# Substitutions in a minibinder against glucosamine-6-phosphate deaminase 1

The target is glucosamine-6-phosphate deaminase 1 from Bacteroidota.

Target sequence: MDRYPVDIVCLGIGENGHIAFNDPPVADFKDPELVKVVKLDMACRQQQVNENLFTGIGLVPTHAITVTIPALLKAKYMFCMVPAQNKAEAVYHTLNNDISEECPATILRTKKDAVLYLDKESASLLN

Starting binder: GRHFYIDLDADDDDNYAYLVQIRLGPDDDDDDLDYELIKVPKLPPGSRIIMVQFDFKRNHLLLITNDGDIYILDQKTKKVTVRRRN

Backbone model:
């Protein structure tokens, strides 16, 4: 990553504040790795069933590959698209919570020139 | 907590909606969020943005929908145009 920095990152924000697969249990703002394998918690695996990506929890992978948070933050440009009502609480927390791995997206407030795009629904708790 | 007051229903135009753009950053005097409202053509019912791309040369953000439409946001002018698939 240092030799070939990522110029652009386009993200969403998860309902629990995750970015990429850096859910709160595995989010590490000081991660020395650029990419890592993470264990998915039961809530994340159930969400994939609820979104019809898998028909049952037993078919959901237990692990995923993620770009780490420090590696994401190295991008020159960061654009976060976060539409819809189910994201409204995560948006509120991202903007208002203390910056911590408990809501990983809060770190984006330290990123110079990161841009967040919301719709009426996802901004509803800000207004 | 941080709040800002926006009347997202102030525009009576049925063909348009607002996208809220918030610039984040480490500036700590920020009870005032740095935000703008971007007027965008409404997505057709059932349409949603599934992909975001950035055109470096034109400084455009491309929002691609499940219907294949492309919403082209000019980052300097904040104007949005739509290229329909058909």
């Amino acid at each position: 990553m240092d030799r070939y920095p990522v110029d652009i990152v386009c993200l969403g924000i998860g309902e629990n504040g995750h970015i990429a697969f850096n859910d709160p249990p595995v989010a590490d703002f000081k991660d020395p790795e650029l990419v890592k394998v993470v264990k998915l918690d039961m809530a994340c695996r159930q969400q994939q069933v609820n979104e019809n990506l898998f028909t049952g929890i037993g078919l959901v992978p237990t692990h995923a590959i993620t770009v780490t948070i420090p590696a994401l933050l190295k991008a020159k440009y960061m654009f976060c698209m976060v539409p819809a009502q189910n994201k409204a609480e995560a948006v509120y927390h991202t903007l208002n919570n203390d910056i911590s791995e408990e809501c990983p997206a809060t770190i984006l407030r330290t990123k110079k020139d990161a841009v967040l795009y919301l719709d009426k629904e996802s901004a509803s708790l800000l207004n | 907590g941080r709040h800002f007051y926006i009347d997202l229903d102030a525009d009576d135009d049925d063909n348009y909606a607002y996208l809220v753009q918030i610039r984040l950053g480490p500036d700590d005097d920020d009870d005032d969020l740095d935000y703008e409202l971007i007027k965008v053509p409404k997505l057709p019912p059932g349409s949603r943005i599934i992909m975001v791309q950035f055109d470096f040369k034109r400084n455009h953000l491309l929002l691609i929908t499940n219907d294949g439409d492309i919403y082209i946001l000019d980052q300097k002018t904040k104007k949005v145009t739509v290229r329909r698939r058909n």

All structures and effects described here are computed, not measured by experiment.

## Step 1: p.Leu19Ala

Leu19, on the binder's first strand, rests against target Tyr117. Shortening it to alanine is predicted to be tolerated, without gain, so the starting design remains the parent, the best design so far. Ala19 only grazes target Leu118, which suggests that the leucine contact is dispensable.

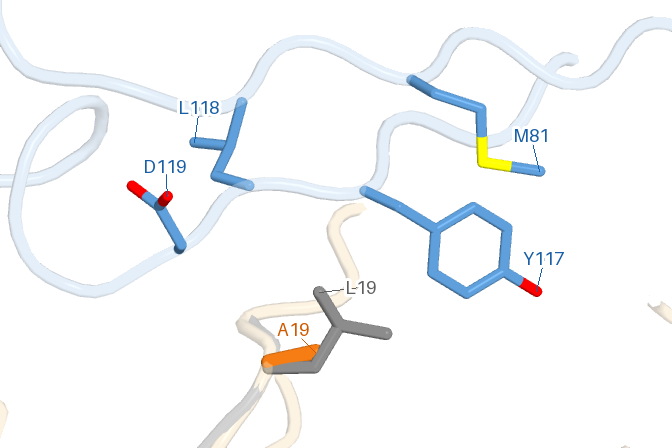
The p.Leu19Ala site, with the old side chain in gray, the new one in orange, and target Met81, Tyr117, Leu118 and Asp119 in blue. In every panel, a dashed line is a polar contact in that particular model; a bond that most other predictions lack is treated as absent in the text.

## Step 2: p.Phe4Leu

Phe4, in the binder's N-terminal loop, lies against target Leu126, and their backbones share a hydrogen bond. The substitution is predicted to be harmless but no improvement, and is not kept. Leucine preserves both interactions, so an aromatic ring seems unnecessary for them.

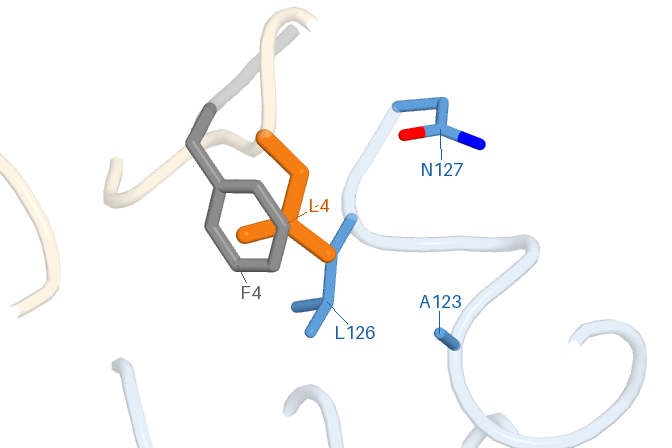
The p.Phe4Leu substitution beside target Ala123, Leu126 and Asn127.

## Step 3: p.Arg2Leu + p.Val20Ile + p.Pro26Asp + p.Leu73Val

The backbones of binder Arg2 and Val20 hydrogen-bond to target Asn96 and Leu118, respectively. Pro26 skirts the target's Arg109–Lys112 stretch, and Leu73 grazes its Tyr117.

The combination is predicted to be severely damaging, and the parent stands. The variant cannot be placed reliably on the target, so there are no contacts to identify a culprit.

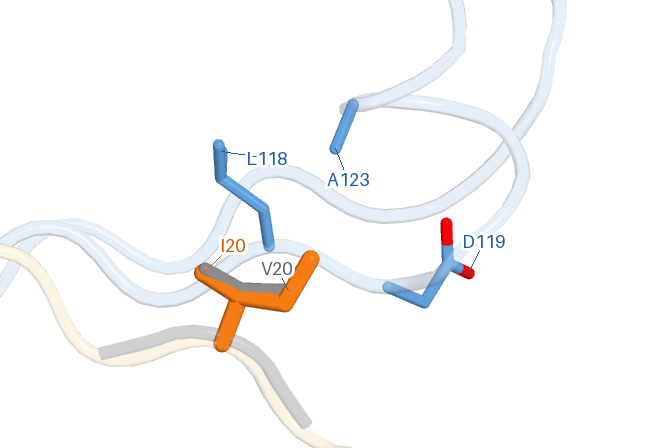
The p.Val20Ile substitution with target Leu118, Asp119 and Ala123.

## Step 4: p.His3Phe + p.Leu8Ile + p.Leu19Ile + p.Phe54Ser

Binder His3 brushes target Leu126, while Leu8 and Leu19 meet target Lys120 and Tyr117. Phe54, on the third strand, covers target Ile8 and Phe79.

This set is computed to be strongly unfavorable and is dropped. No dependable complex emerges. Serine would leave a hydrophobic patch uncovered, a plausible cause, though the other substitutions may contribute.

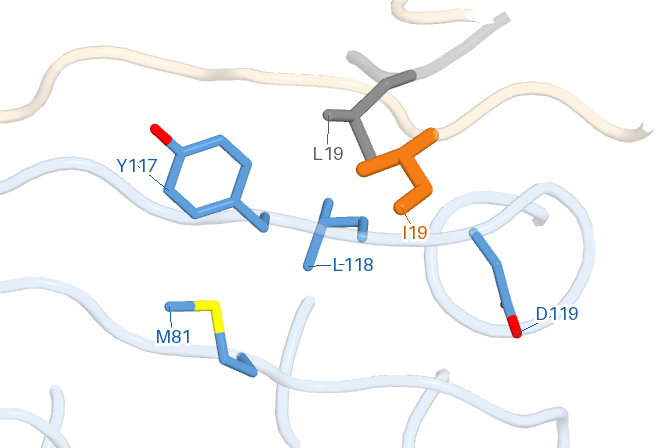
The p.Leu19Ile substitution near target Met81 and Tyr117 to Asp119.

## Step 5: p.Ile6Tyr + p.Val20Met + p.Phe56Ile + p.Gln75Met

Binder Ile6 and Val20 hydrogen-bond through their backbones to target Asn127 and Leu118. Phe56 contacts target Ile8 and Tyr77, and Gln75 hydrogen-bonds to target Tyr117.

The modelled interface neither improves nor deteriorates appreciably, leaving the parent in place. Met20 keeps the backbone pairing and Ile56 still reaches target Ile8, but the Tyr77 contact and the hydrogen bonds from binder positions 6 and 75 go. Either these matter little, or new contacts, such as Tyr6 lying against target Asn127, compensate.

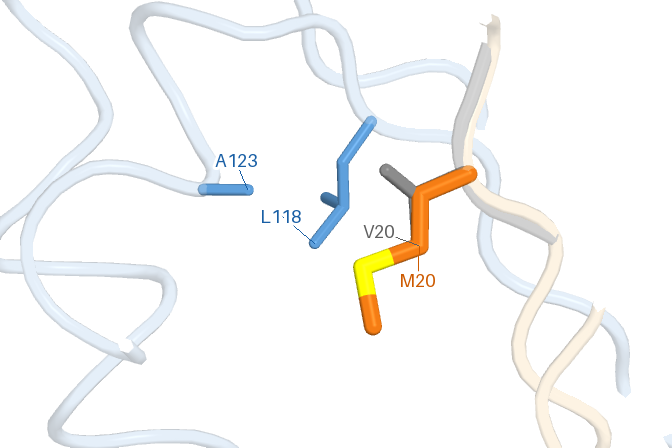
The p.Val20Met substitution next to target Leu118 and Ala123.

## Step 6: p.Leu8Phe

Leu8, in the binder's N-terminal loop, leans on target Lys120. The variant is predicted to bind better and becomes the parent.

Phe8 meets the same lysine, perhaps offering its aliphatic stem a broader surface. Binder Phe4 also gains contact with target Asn127, so the loop may settle better. A new contact between binder Leu33 and target Leu95 is a weaker explanation, since it also appears in steps 2 and 5 without net benefit.

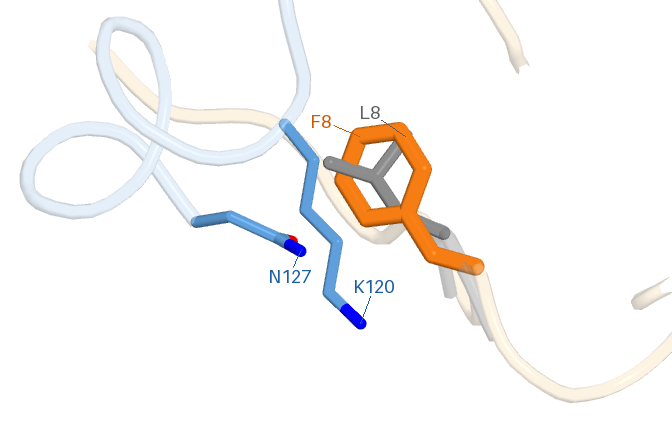
The p.Leu8Phe substitution with target Lys120 and Asn127.

## Step 7: p.Ile6Leu + p.Leu19Lys + p.Gln53Glu + p.Leu61Ile

The backbone of binder Ile6 bonds to target Asn127, and Gln53 just reaches target Cys10. Leu19 and Leu61 together cover target Phe79, Met81 and Tyr117.

These substitutions are predicted to be very harmful and are discarded. The binder finds no convincing position. A lysine against that largely nonpolar surface could be costly, but its effect is not isolated.

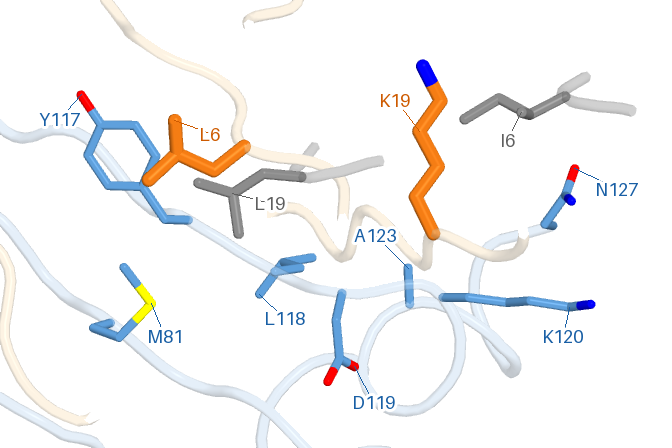
The p.Ile6Leu + p.Leu19Lys substitutions, overlaid on the parent's pose, with target Met81, Tyr117, Lys120 and Asn127.

## Step 8: p.His3Ser + p.Tyr18Asp + p.Leu24Glu

In this parent, His3 contacts target Leu126, and Tyr18 lies at the fringe of target Leu118 to Lys120. Leu24 nestles against target Leu108 and Ala114, pairing with the latter's backbone.

Predicted binding is far worse, and the parent is retained. Without a reliable complex the cause is uncertain, although a carboxylate in the hydrophobic site of Leu24 is a natural suspect.

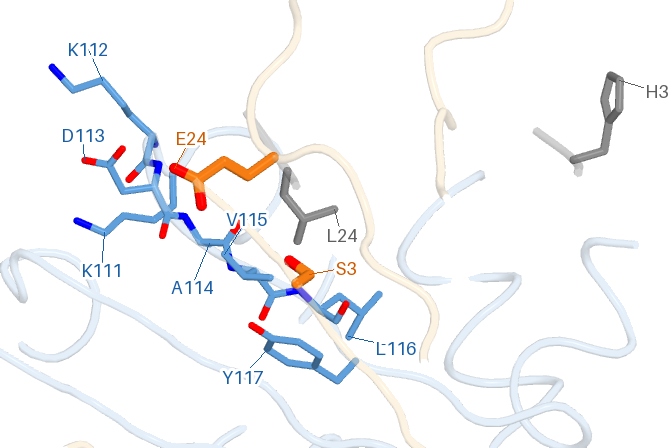
The p.Leu24Glu + p.His3Ser substitutions, superposed on the parent's pose, with target Lys111 to Tyr117.

## Step 9: p.Arg2Leu + p.Leu24Val + p.Leu33Arg

Binder Arg2 engages target Asn96, close to the like charge of target Arg109. Leu24 sits against target Leu108 and Ala114, and Leu33 against target Leu95.

The result is computed to be highly unfavorable and is not adopted. Again the binder's placement is unresolved. Valine may be too short, or arginine too polar beside target Leu95; p.Arg2Leu, shared with step 3, could also be responsible.

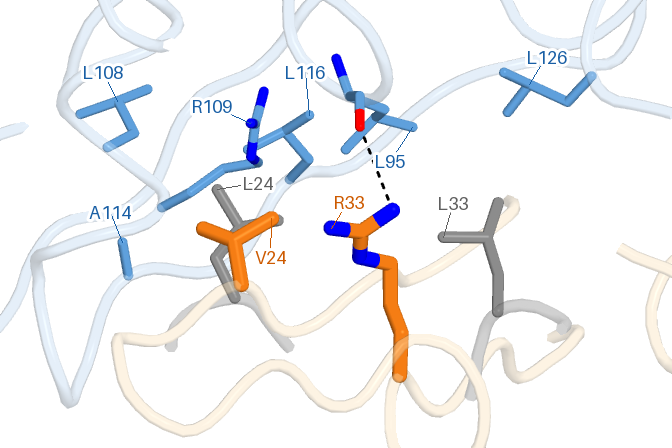
The p.Leu24Val + p.Leu33Arg substitutions among target Leu95, Leu108, Ala114 and Leu116.

## Step 10: p.Gln21Arg + p.Arg23Leu + p.Gly25Asn + p.Val52Thr

Binder Gln21 lies across target Val115 and Tyr117, hydrogen-bonding to the tyrosine. Arg23 and Gly25 make only glancing contact within the target's Arg109–Val115 segment, and Val52 touches its Cys10 and Met81.

The modelled interface improves, and all four substitutions pass into the new parent. Arg21 keeps the glutamine's interactions, Leu23 stays peripheral, and Thr52 retains only target Cys10. Asn25 now fits against target Arg109, Thr110 and Lys111 and hydrogen-bonds to the Thr110 backbone. That added grip may explain the gain, but it is not tested alone.

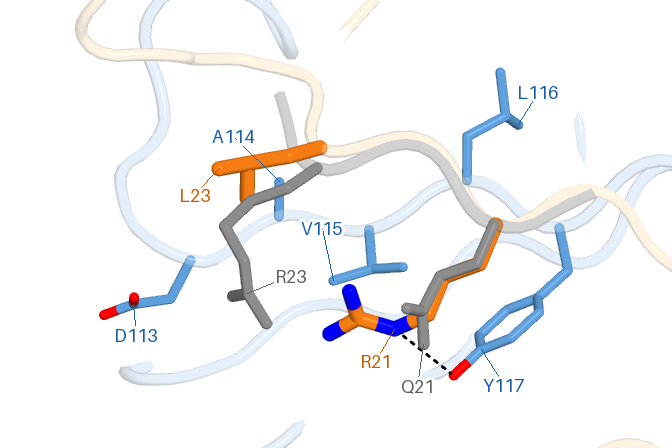
The p.Gln21Arg + p.Arg23Leu substitutions along target Asp113 to Tyr117.

## Step 11: p.Ile22Val + p.Phe56Pro + p.Leu73Ile

Binder Ile22 pairs with the backbone of target Leu116 and touches both it and Leu118. Phe56 now contacts only target Ile8, and Leu73 meets target Tyr117.

The trio is predicted to be advantageous and is carried forward. Val22 keeps the pairing but loses target Leu118, which binder Phe4 picks up, and Ile73 stays on the tyrosine. Pro56 spans target Val6, Ile8 and Tyr77. Its compact ring may fit this patch while stiffening the loop, though credit belongs to the group.

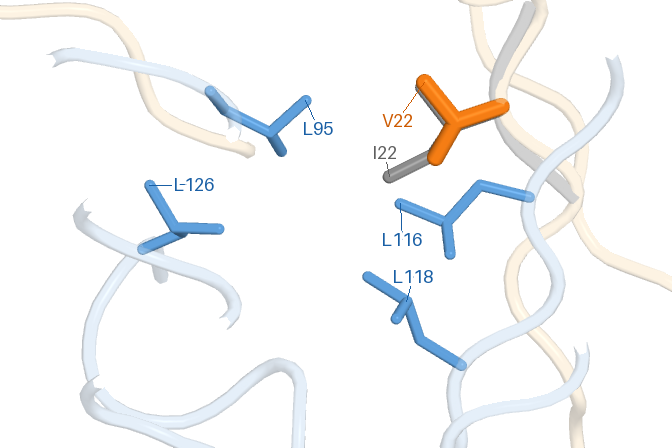
The p.Ile22Val substitution facing target Leu95, Leu116, Leu118 and Leu126.

## Step 12: p.Phe54Leu

Binder Phe54 bridges target Ile8, Tyr77 and Phe79. With leucine there, the modelled interface deteriorates sharply, so phenylalanine stays.

Leu54 keeps the aromatic neighbors but loses target Ile8, and binder Val22 no longer nestles against target Leu116. Hydrophobicity alone appears insufficient here: the patch probably needs the reach and flat face of the ring.

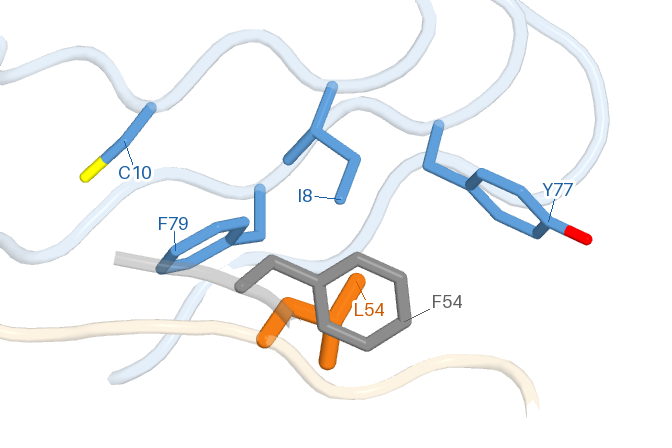
The p.Phe54Leu substitution with target Ile8, Cys10, Tyr77 and Phe79.

## Step 13: p.Val22Ile + p.Asn25Gly + p.Pro56Phe + p.Ile73Phe

Three binder positions revert to their starting residues, while Ile73, against target Tyr117, becomes aromatic. In the parent, Val22 contacts target Leu116, Asn25 holds the target's Thr110 region, and Pro56 covers its Val6, Ile8 and Tyr77.

This variant is predicted to bind much worse and is set aside. Gly25 loses the hydrogen bond and Phe56 loses target Val6, although Ile22 regains target Leu118. That supports a role for Asn25 and Pro56, but the bulk of Phe73, still on the tyrosine, may also hurt.

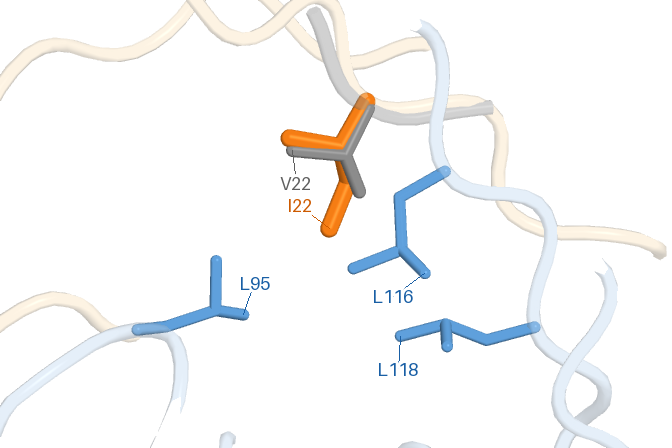
The p.Val22Ile substitution beside target Leu95, Leu116 and Leu118.

## Step 14: p.Leu19Gln + p.Leu24Phe + p.Thr52Asn + p.Leu63Ala

Binder Leu19 touches target Tyr117 and Asp119, and Leu24 sits among target Leu108, Ala114 and Leu116. Thr52 and Leu63 meet target Cys10 and Met81, respectively.

The set is predicted to be harmful, and the parent holds. Phe24 reaches further, to target Leu95 and Arg109, but neighboring Asn25 loses its bond to target Thr110. Gln19 and Ala63 largely disengage. These losses apparently outweigh whatever the larger ring adds.

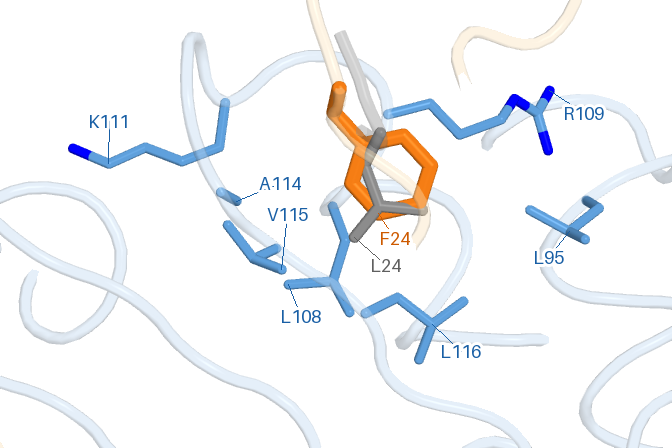
The p.Leu24Phe substitution among target Leu95, Leu108, Arg109, Ala114 and Leu116.

## Step 15: p.Phe4Ala + p.Phe8Thr + p.Arg21Met + p.Thr52Phe

Binder Phe4 now contacts target Leu118, Ala123, Leu126 and Asn127. Phe8 rests on target Lys120, Arg21 hydrogen-bonds to target Tyr117, and Thr52 touches target Cys10.

Computed to be markedly unfavorable, the combination is rejected. Ala4 and Thr8 lose their former partners, with the Ala4 backbone bonding to target Asn96 instead, and Met21 lacks the hydrogen bond. Phe52 gains contacts without rescuing the design. Removing both rings probably lets the N-terminal loop slip.

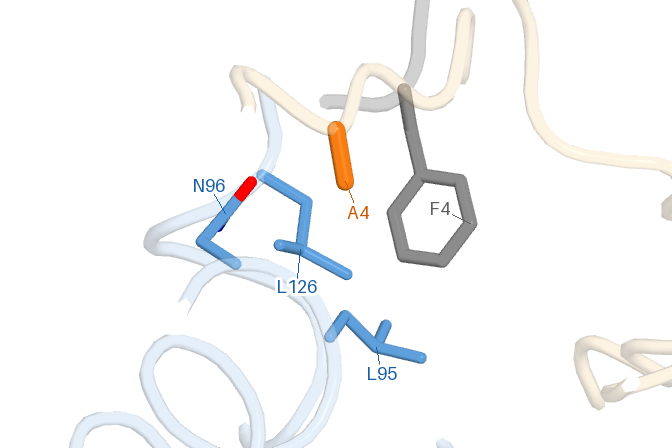
The p.Phe4Ala substitution, with the parent overlaid on the variant's pose, near target Leu95, Asn96 and Leu126.

## Step 16: p.His3Leu + p.Asn25Glu + p.Phe54Lys + p.Pro56Met

Binder His3 brushes target Leu126, and Asn25 bonds to target Thr110. Phe54 and Pro56 together cover target Val6, Ile8, Tyr77 and Phe79.

The change is predicted to be severely damaging and is not kept. No trustworthy arrangement is found. A charge replacing Phe54 is a likely contributor, given that even leucine fares badly there.

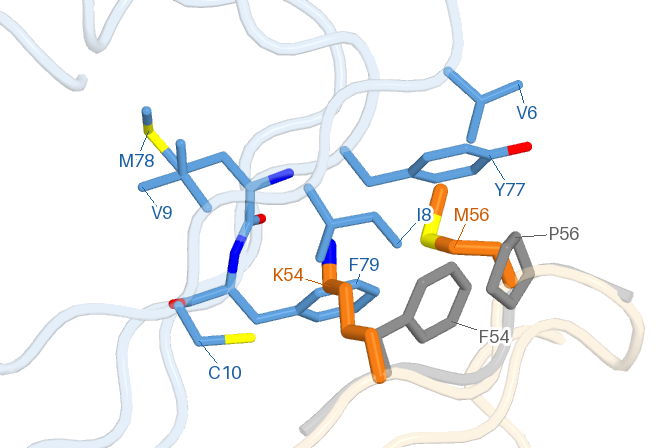
The p.Phe54Lys + p.Pro56Met substitutions, placed on the parent's pose, with target Val6, Ile8, Tyr77 and Phe79.

## Step 17: p.Arg2Glu + p.Ile6Asp + p.Val22Trp + p.Leu63Arg

Binder Arg2 hydrogen-bonds to target Leu95 and Asn96, and Ile6 to target Asn127. Val22 pairs with target Leu116, and Leu63 touches target Met81.

The modelled interface deteriorates greatly, leaving the parent unchanged. Glu2, Asp6 and Arg63 make no lasting contact, and Phe4 loses its backbone bond to target Leu126. Trp22 keeps its pairing and extends to target Leu95 and Leu126, possibly crowding out the N-terminal loop, though the altered charges could equally be at fault.

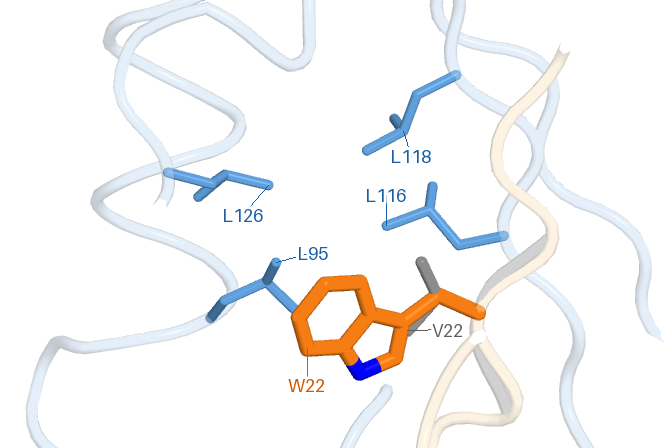
The p.Val22Trp substitution facing target Leu95, Leu116, Leu118 and Leu126.

## The final design

The best design comes from step 11 and is predicted to bind far better than the start. It carries p.Leu8Phe + p.Gln21Arg + p.Ile22Val + p.Arg23Leu + p.Gly25Asn + p.Val52Thr + p.Phe56Pro + p.Leu73Ile.

Final binder: GRHFYIDFDADDDDNYAYLVRVLLNPDDDDDDLDYELIKVPKLPPGSRIIMTQFDPKRNHLLLITNDGDIYIIDQKTKKVTVRRRN

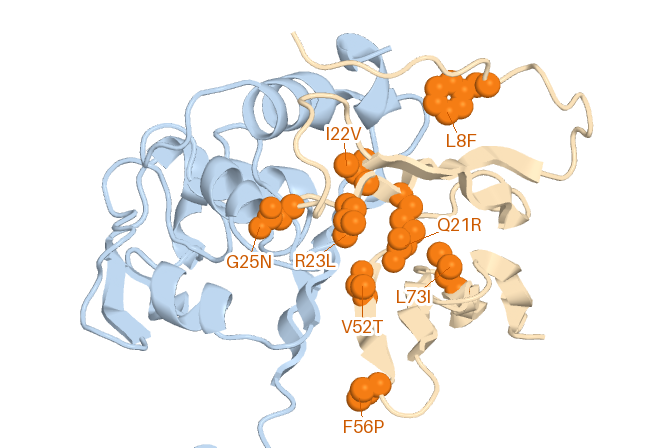
The final complex, with the target in pale blue, the binder in pale orange and the substituted side chains as orange spheres.

## What this target wants from a binder

The predictions favor a strand that pairs with the target's backbone, joining binder positions 20, 22 and 24 to target Leu118, Leu116 and Ala114. Modest aliphatic side chains suit these positions, with glutamine or arginine at 21 to hydrogen-bond to target Tyr117.

The clearest side-chain preference is for Phe54 over target Ile8, Tyr77 and Phe79, with binder Leu61, Leu63 and Ile73 extending the nonpolar cover. In the N-terminal loop, phenylalanine is favored over leucine at position 8, while either serves at 4 in the starting design. Asn25, reaching the target's Thr110 backbone, and a compact Pro56 also look useful, although their evidence comes from grouped substitutions.

The predictions argue against shrinking Phe54 and, less directly, against small residues at binder positions 4 and 8 or charges at hydrophobic contacts such as 19, 24, 33, 54 and 63. Extra bulk is no sure gain: larger aromatics at 22, 24 and 52 touch more of the target, yet each appears only in a design predicted to bind worse.